Student: The target is a bacterial protein with a putative pyridoxamine 5'-phosphate oxidase domain.

Its sequence is: MEIRHSADELLGRFKRGSTGILGTVNTNTNESRLRVMYYGVDDDFNCYMMSTKGSPKVEQISMCSSVAFLIFVVEEPYDLSWEIEVNGQAVFLDNDSEIQIALKTMMDRNPFADVALESGITRQFDFFKLIPVTIRFRIYGEALQGNEPTILEFDSNKMP

The starting minibinder is: MISLEELLEIVKDARLLFMFPVDENTVLLFFERPDGTIIIPNLHVDDDGNLTIEVHEAKRKKR

Predicted starting complex, target first:
Amino acid sequence: MEIRHSADELLGRFKRGSTGILGTVNTNTNESRLRVMYYGVDDDFNCYMMSTKGSPKVEQISMCSSVAFLIFVVEEPYDLSWEIEVNGQAVFLDNDSEIQIALKTMMDRNPFADVALESGITRQFDFFKLIPVTIRFRIYGEALQGNEPTILEFDSNKMP
Amino acid sequence: MISLEELLEIVKDARLLFMFPVDENTVLLFFERPDGTIIIPNLHVDDDGNLTIEVHEAKRKKR
């Protein structure tokens, strides 16, 4: 096993990003779907996201909670570019306490989570938490030299 | 639900404090009016390409 990067480094990189690509499966058609999502990540690598109620992605997650999430960041020079890929389970949040945590995580550097909750606008959205099972991290220059990605594995017994 | 022209009138004296891009079709804006009211437009483009705007509001508590 050749682990080149620490979990703390991966978490720091994960927290610097703001958007990624969420992959879901439409189980009726067996079609994989992708879209850009704004996210927040906590210290346990859980990602919080929100989506308009009734959207296709919400329906797809409710039918198949196994999802993928990818952050891709272009650096200068390009060989320092990197990605984090998460495979995990999406769980909808259904109480105000959990929703407040999600909002604070997604709006981490901004004090508007409480205002959003008080306004009632959050009722227009479903909130969900991506609980990681596996996270893969690679820096493209290292990958080009034949190095394997850094992999974090998560204990499924800690899922809520 | 309001038009874009109605939104511009509602926020004409307000300042934009924060923009939160929710996902591929949706952004939340946070405006502050002079009286301290926070106006939160939810701007959403539906599957047909139509812009929908729902406006919510709250008072921001001073800390």
């Amino acid at each position: 096993m050749e682990i080149r990067h620490s979990a703390d480094e991966l978490l720091g990189r994960f927290k610097r990003g703001s958007t990624g690509i969420l992959g879901t499966v439409n189980t009726n058609t067996n079609e994989s779907r992708l879209r850009v999502m704004y996210y927040g990540v906590d210290d346990d690598f859980n990602c919080y996201m929100m989506s308009t109620k009734g959207s296709p992605k919400v329906e797809q997650i409710s039918m198949c909670s196994s999802v993928a999430f990818l952050i891709f960041v272009v650096e200068e020079p390009y060989d320092l570019s990197w990605e984090i890929e998460v495979n995990g389970q999406a769980v909808f949040l259904d109480n105000d306490s959990e929703i407040q945590i999600a909002l604070k995580t997604m709006m981490d550097r901004n004090p508007f989570a409480d205002v959003a909750l008080e306004s009632g606008i959050t009722r227009q959205f479903d909130f969900f938490k991506l609980i990681p099972v596996t996270i893969r991290f690679r820096i493209y220059g290292e990958a080009l030299q034949g190095n394997e990605p850094t992999i974090l594995e998560f204990d499924s017994n800690k899922m809520p | 639900m309001i038009s874009l022209e109605e939104l511009l009138e509602i926020v004409k004296d307000a300042r934009l404090l924060f923009m939160f891009p929710v996902d591929e079709n949706t952004v939340l804006l946070f405006f502050e009016r002079p009286d301290g009211t926070i106006i939160i437009p939810n701007l959403h483009v539906d599957d047909d390409g139509n812009l929908t705007i729902e406006v919510h509001e709250a008072k921001r508590k001073k800390r």

Tutor: All the structures and binding effects here are computed, not measured.

Student: Is Phe30Tyr in the binder predicted to be tolerated without loss of affinity?

Tutor: No, predicted affinity falls. Phe30, on the binder's second strand, rests against the target's Phe112 and Ala116. With tyrosine, the binder cannot be placed reliably, so its contacts are unknown. The added hydroxyl may be a poor fit for that nonpolar patch.

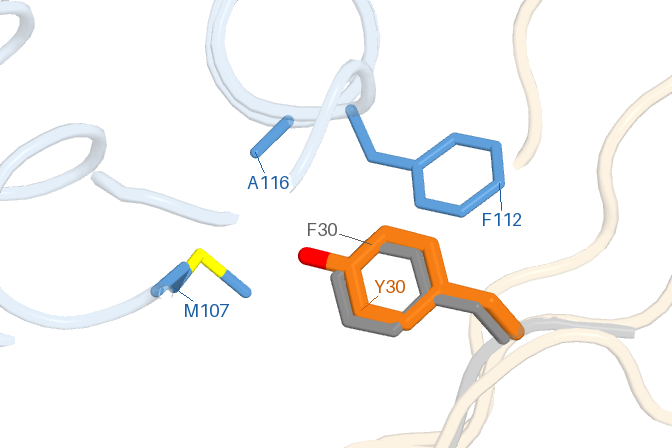
Phe30Tyr beside the target's Met107, Phe112 and Ala116, with the old side chain gray, the new one orange and target residues blue. Only one of the repeated predictions is pictured each time, with dashes for its possible hydrogen bonds; only those that persist from model to model count as bonds in the text.

Student: Suppose we swap in Leu17Phe, Glu24Gln and Phe30His together. Would that be an upgrade?

Tutor: No, a large predicted downgrade, with no trustworthy bound structure. In the starting binder, Leu17 and Phe30 both touch the target's Phe112. The binder's loop residue Glu24 lies against the target's Arg35, makes a backbone hydrogen bond with Val36 and forms a salt bridge with Lys57. Removing that charge or making position 30 more polar could hurt, but the effects cannot be separated.

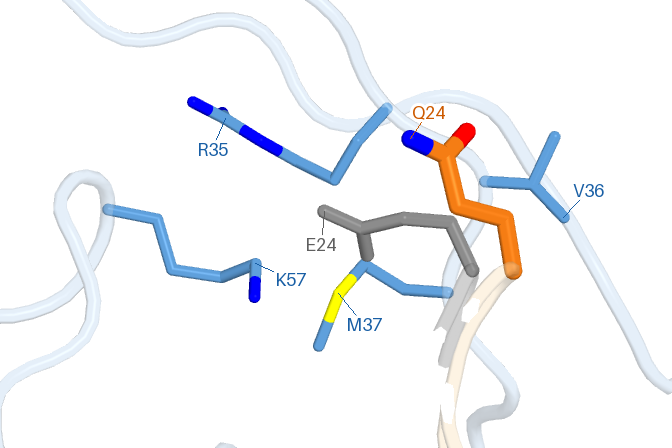
Glu24Gln near the target's Arg35, Val36, Met37 and Lys57.

Student: Is the Asp23Asn and Glu24Asn variant predicted to strengthen or weaken binding?

Tutor: To weaken it. Both binder acids form salt bridges with the target's Lys57, which neutral amides cannot do. Asn23 still touches the target's Met37 and Asn24 keeps the backbone bond to Val36, but the Arg35 contact goes. The binder's Thr26 also loses its hydrogen bond to the target's Thr52. The lost charge pairing is a likely cause.

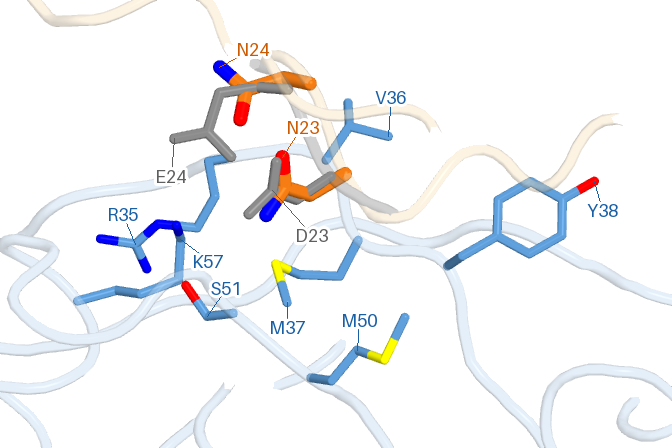
Asp23Asn and Glu24Asn near the target's Arg35, Val36, Met37 and Lys57.

Student: Are Asp23Tyr and Glu24Gln tolerated together?

Tutor: No, predicted affinity drops sharply, and the binder's position becomes too uncertain to read contacts from. Again both acidic partners of the target's Lys57 are gone. A bulky ring at the end of the binder's first strand may add to the trouble.

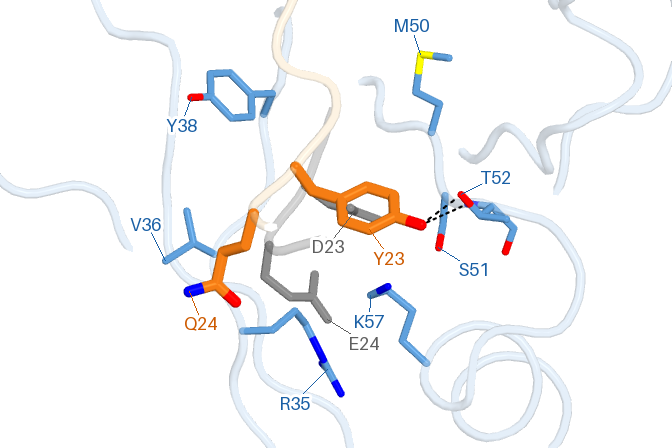
Asp23Tyr and Glu24Gln near the target's Arg35, Val36, Thr52 and Lys57.

Student: Would Pro21Ala be an upgrade for binding?

Tutor: No, it is a predicted downgrade. Alanine touches the target's Tyr38 just as proline does, but the binder's neighboring Val22 loses its backbone hydrogen bond with Tyr38. Proline restricts the backbone, so it may hold the first strand in the shape that this bond needs.

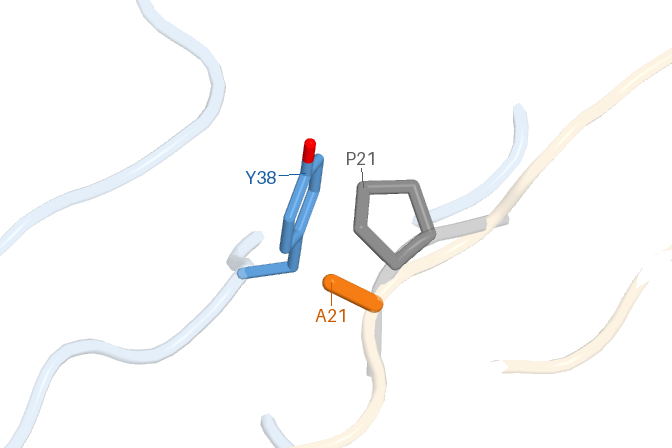
Pro21Ala beside the target's Tyr38.

Student: Does His56Glu strengthen or weaken predicted binding?

Tutor: It strengthens it, giving a new best design so far. His56, on the binder's fourth strand, touches the target's Ile121 and hydrogen-bonds to Gln124 and the backbone of Ser119. Glutamate gives up those bonds, lies against Ser119 and Ile121, and forms a salt bridge with Arg123.

Elsewhere, the binder's His44 gains a hydrogen bond to the target's Thr52 and its Asn42 reaches Phe125, while its Glu54 loses a hydrogen bond to Gln124 and its Leu28 leaves Ile121. The benefit could come from this resettling as much as from the charge.

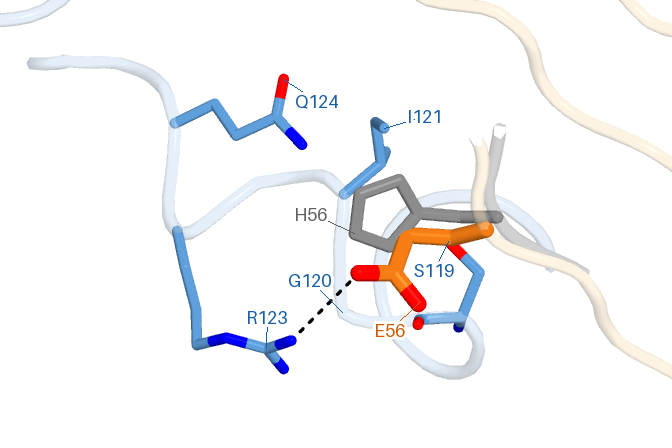
His56Glu near the target's Ser119, Ile121, Arg123 and Gln124.

Student: With Glu56 in place, is Arg60Ala tolerated?

Tutor: Yes, with predicted affinity about unchanged. Position 60 is in the binder's tail, where neither residue makes a lasting contact with the target, so there seems little to lose. The best design so far keeps Arg60.

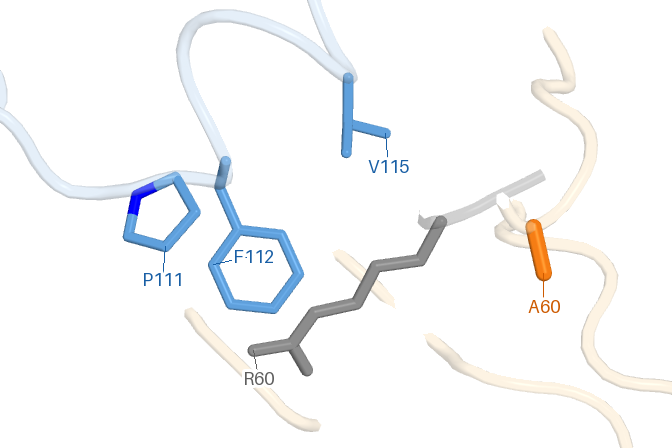
Arg60Ala with the target's Pro111, Phe112 and Val115.

Student: Suppose we combine Phe30Tyr and Glu54Ala. Is that an upgrade?

Tutor: No, a large predicted downgrade. Tyr30 keeps the target's Phe112 but trades Ala116 for Met107. On the binder's fourth strand, Glu54 rests against the target's Gln124, whereas alanine only grazes Gln124 and Ile121. Tyrosine was unfavorable alone, and the shorter side chain at 54 may add a cost.

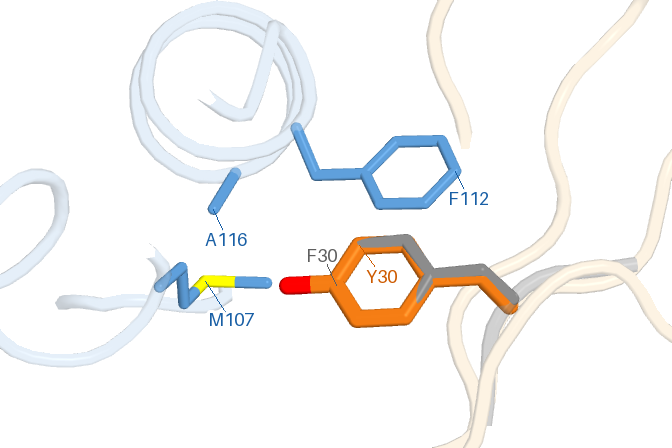
Phe30Tyr beside the target's Met107, Phe112 and Ala116.

Student: Are Ile40Val and Asn42Lys together predicted to strengthen or weaken binding?

Tutor: To strengthen it, and both enter the best design so far. They sit on the binder's third strand. Val40 keeps the target's Ile121 and exchanges Val115 for Ser119. Asn42 touches the target's Ile121 and Phe125 and hydrogen-bonds to Gln124. Lysine lies along all of these and reaches on to hydrogen-bond with Thr52 instead. The binder's Leu28 also regains Ile121.

A long carbon chain with a polar tip plausibly suits this mixed surface, though neither mutation is tested alone.

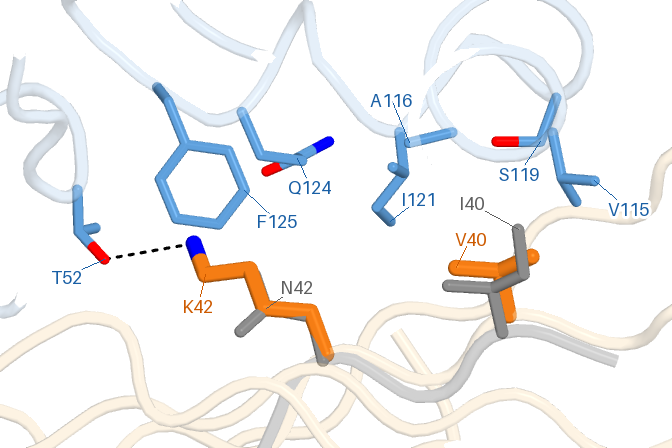
Ile40Val and Asn42Lys near the target's Thr52, Val115, Ser119, Ile121, Gln124 and Phe125.

Student: Does the binder tolerate Phe20Glu, Val22Leu and Phe30Leu at once?

Tutor: No, predicted affinity falls steeply, and no dependable complex emerges. In the best design so far, Phe20 nestles among the target's Tyr38, Met50, Met106 and Met107. Val22 touches the target's Met50 and Phe125, and Phe30 covers Phe112, Val115 and Ala116. Burying a charge at position 20 would probably be costly, but either leucine could also disturb the fit.

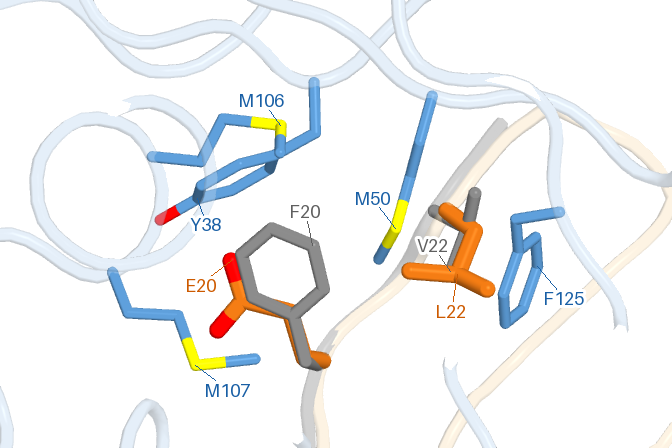
Phe20Glu and Val22Leu, overlaid on the earlier design's pose, with the target's Tyr38, Met50, Met106, Met107 and Phe125.

Student: Would Leu17Val be an upgrade?

Tutor: No, it is predicted to be more of a wash, so Leu17 stays. Either residue on the binder's first strand touches the target's Phe112, and with valine the binder's Ile38 and Arg60 reach that ring too. A smaller hydrophobic side chain appears sufficient here.

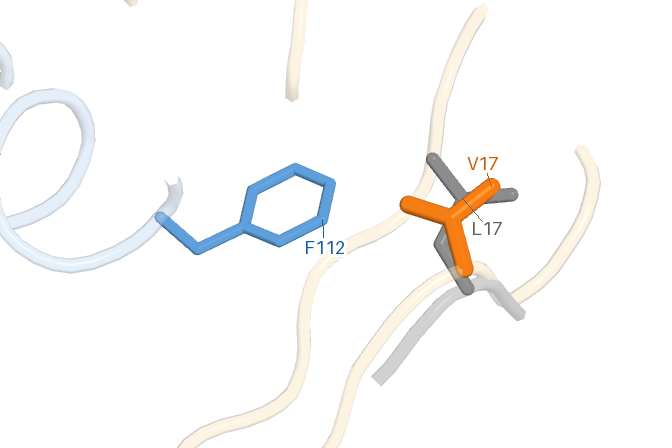
Leu17Val beside the target's Phe112.

Student: Does Glu24Gln on its own strengthen or weaken predicted binding?

Tutor: It weakens it. Glutamine loses the salt bridge to the target's Lys57 and the backbone bond to Val36, and only brushes Arg35 and Val36. The binder's Asp23 also stops resting against Lys57. Since glutamine is nearly the same size as glutamate, this suggests that the negative charge helps hold the loop in place.

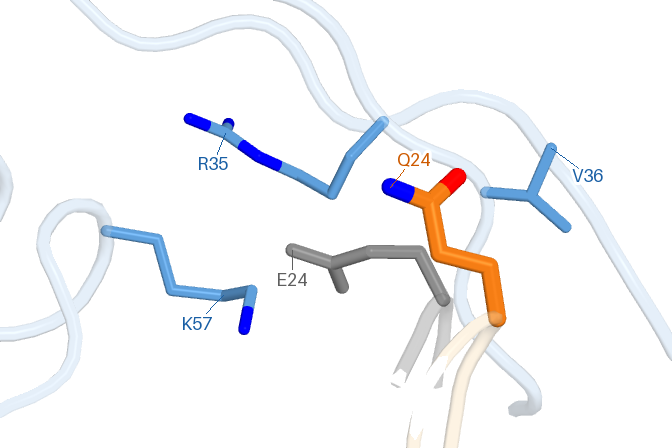
Glu24Gln near the target's Arg35, Val36 and Lys57.

Student: Are Leu17Val, Glu54Val and Arg60Ala tolerated together?

Tutor: Yes, and predicted affinity even improves, so all three are carried forward. Val17 still touches the target's Phe112, Val54 meets Gln124 as glutamate did, and Ala60 gives up only glancing contacts with Val115 and Glu118. These contacts do not explain the gain. The mutations at 17 and 60 were each about neutral earlier, which hints at valine 54, a residue well suited to strands, but it is never tested alone.

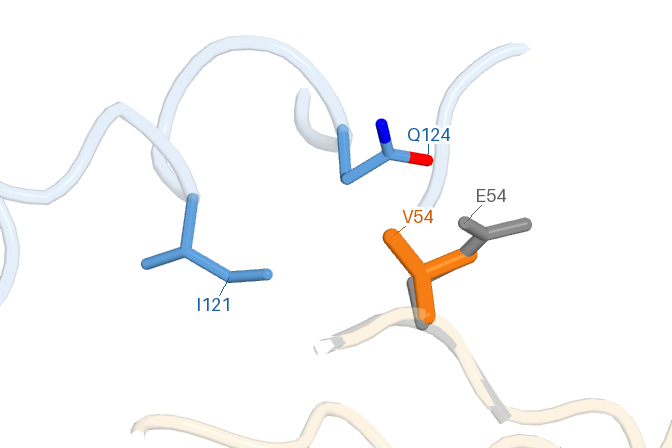
Glu54Val near the target's Ile121 and Gln124.

Student: Suppose we swap in Phe18Gly and Met19Glu. Would that be an upgrade?

Tutor: Yes, a predicted upgrade, and the new best design so far. On the binder's first strand, Phe18 lies against the target's Asn110 and Phe112, while glycine only skims Phe112. Met19 has no persistent target contact, but Glu19 hydrogen-bonds through its backbone to Asn110. Removing the ring may let the strand approach that target loop, although the credit belongs to the pair.

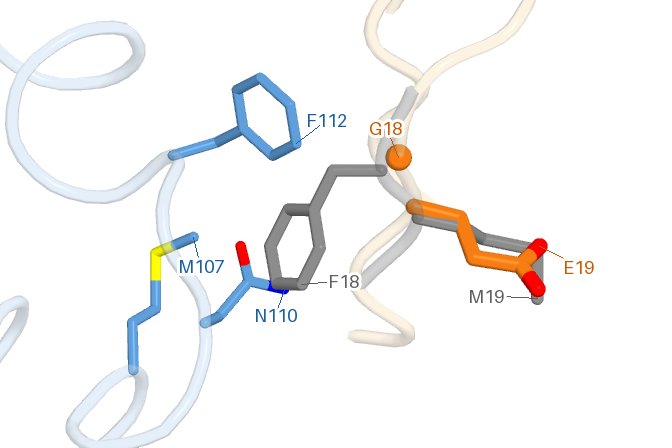
Phe18Gly and Met19Glu near the target's Met107, Asn110 and Phe112.

Student: Is the Glu24Tyr and Lys42Arg variant predicted to strengthen or weaken binding?

Tutor: To weaken it. Tyr24 keeps the target's Arg35 and the backbone bond to Val36, but cannot form the Lys57 salt bridge. Arg42 keeps the target's Ile121 and Phe125 but loses Thr52 and Gln124. The binder's Phe20 also slips off Tyr38, and its Asp23 no longer rests against Lys57. Either mutation could be responsible, though the result fits the earlier losses at position 24.

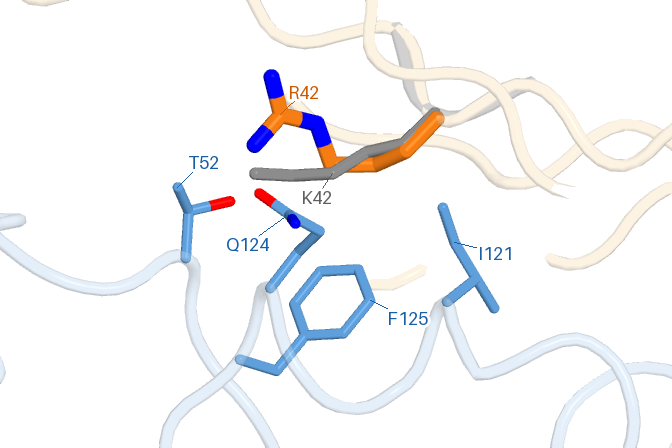
Lys42Arg near the target's Thr52, Ile121, Gln124 and Phe125.

Student: Is Glu56Gln tolerated without loss of affinity?

Tutor: Yes, predicted affinity stays about the same, and Glu56 is retained. Both residues lie against the target's Ser119 and Ile121. The earlier salt bridge to Arg123 is not evident in the best design so far, so shape seems to matter more than charge here.

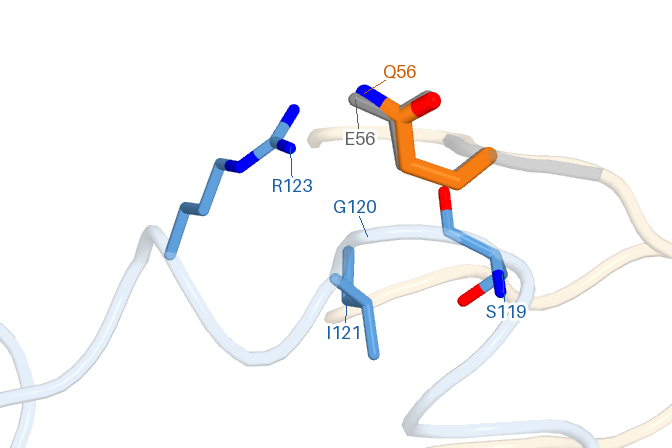
Glu56Gln near the target's Ser119, Gly120, Ile121 and Arg123.

Student: Which design is best overall?

Tutor: The one carrying Leu17Val, Phe18Gly, Met19Glu, Ile40Val, Asn42Lys, Glu54Val, His56Glu and Arg60Ala. It is predicted to bind far better than the starting design, and its interface is modelled with confidence.

Its sequence is: MISLEELLEIVKDARLVGEFPVDENTVLLFFERPDGTIIVPKLHVDDDGNLTIVVEEAKAKKR

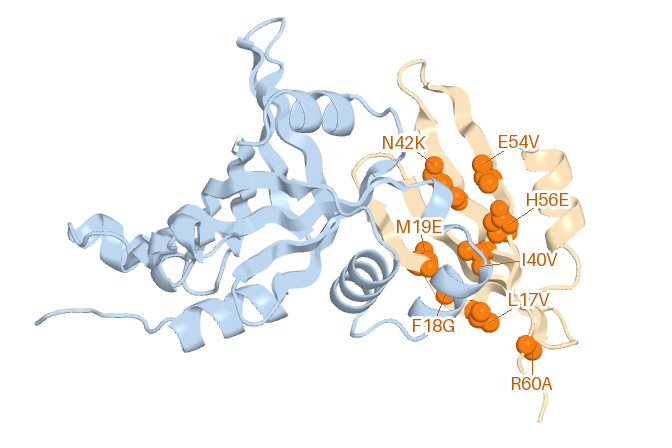
The final complex, with the target pale blue, the binder pale orange and the side chains that differ from the start as orange spheres.

Student: What does this target want from a binder?

Tutor: The predictions favor a hydrophobic center with well-placed polar partners around it. The binder's Phe20 sits among the target's Tyr38, Met50, Met106 and Met107, its Val22 and Leu28 meet Phe125, and its Phe30 covers Met107, Phe112, Val115 and Ala116. Pro21 appears to support the backbone bond from Val22 to the target's Tyr38, and acids at binder positions 23 and 24 pair with the target's Lys57.

Toward the target's Thr52, Ile121 and Gln124, the predictions favor lysine at binder position 42, introduced with valine at 40. Glycine at 18 with glutamate at 19 suits the target's Asn110 loop. Position 56 accepts glutamate or glutamine, 17 accepts leucine or valine, and 60 needs no long side chain.

They argue against neutralizing Glu24, replacing Pro21 with alanine or adding a hydroxyl to Phe30. A charge at position 20 and alanine at 54 also look risky, though both appear only alongside other mutations.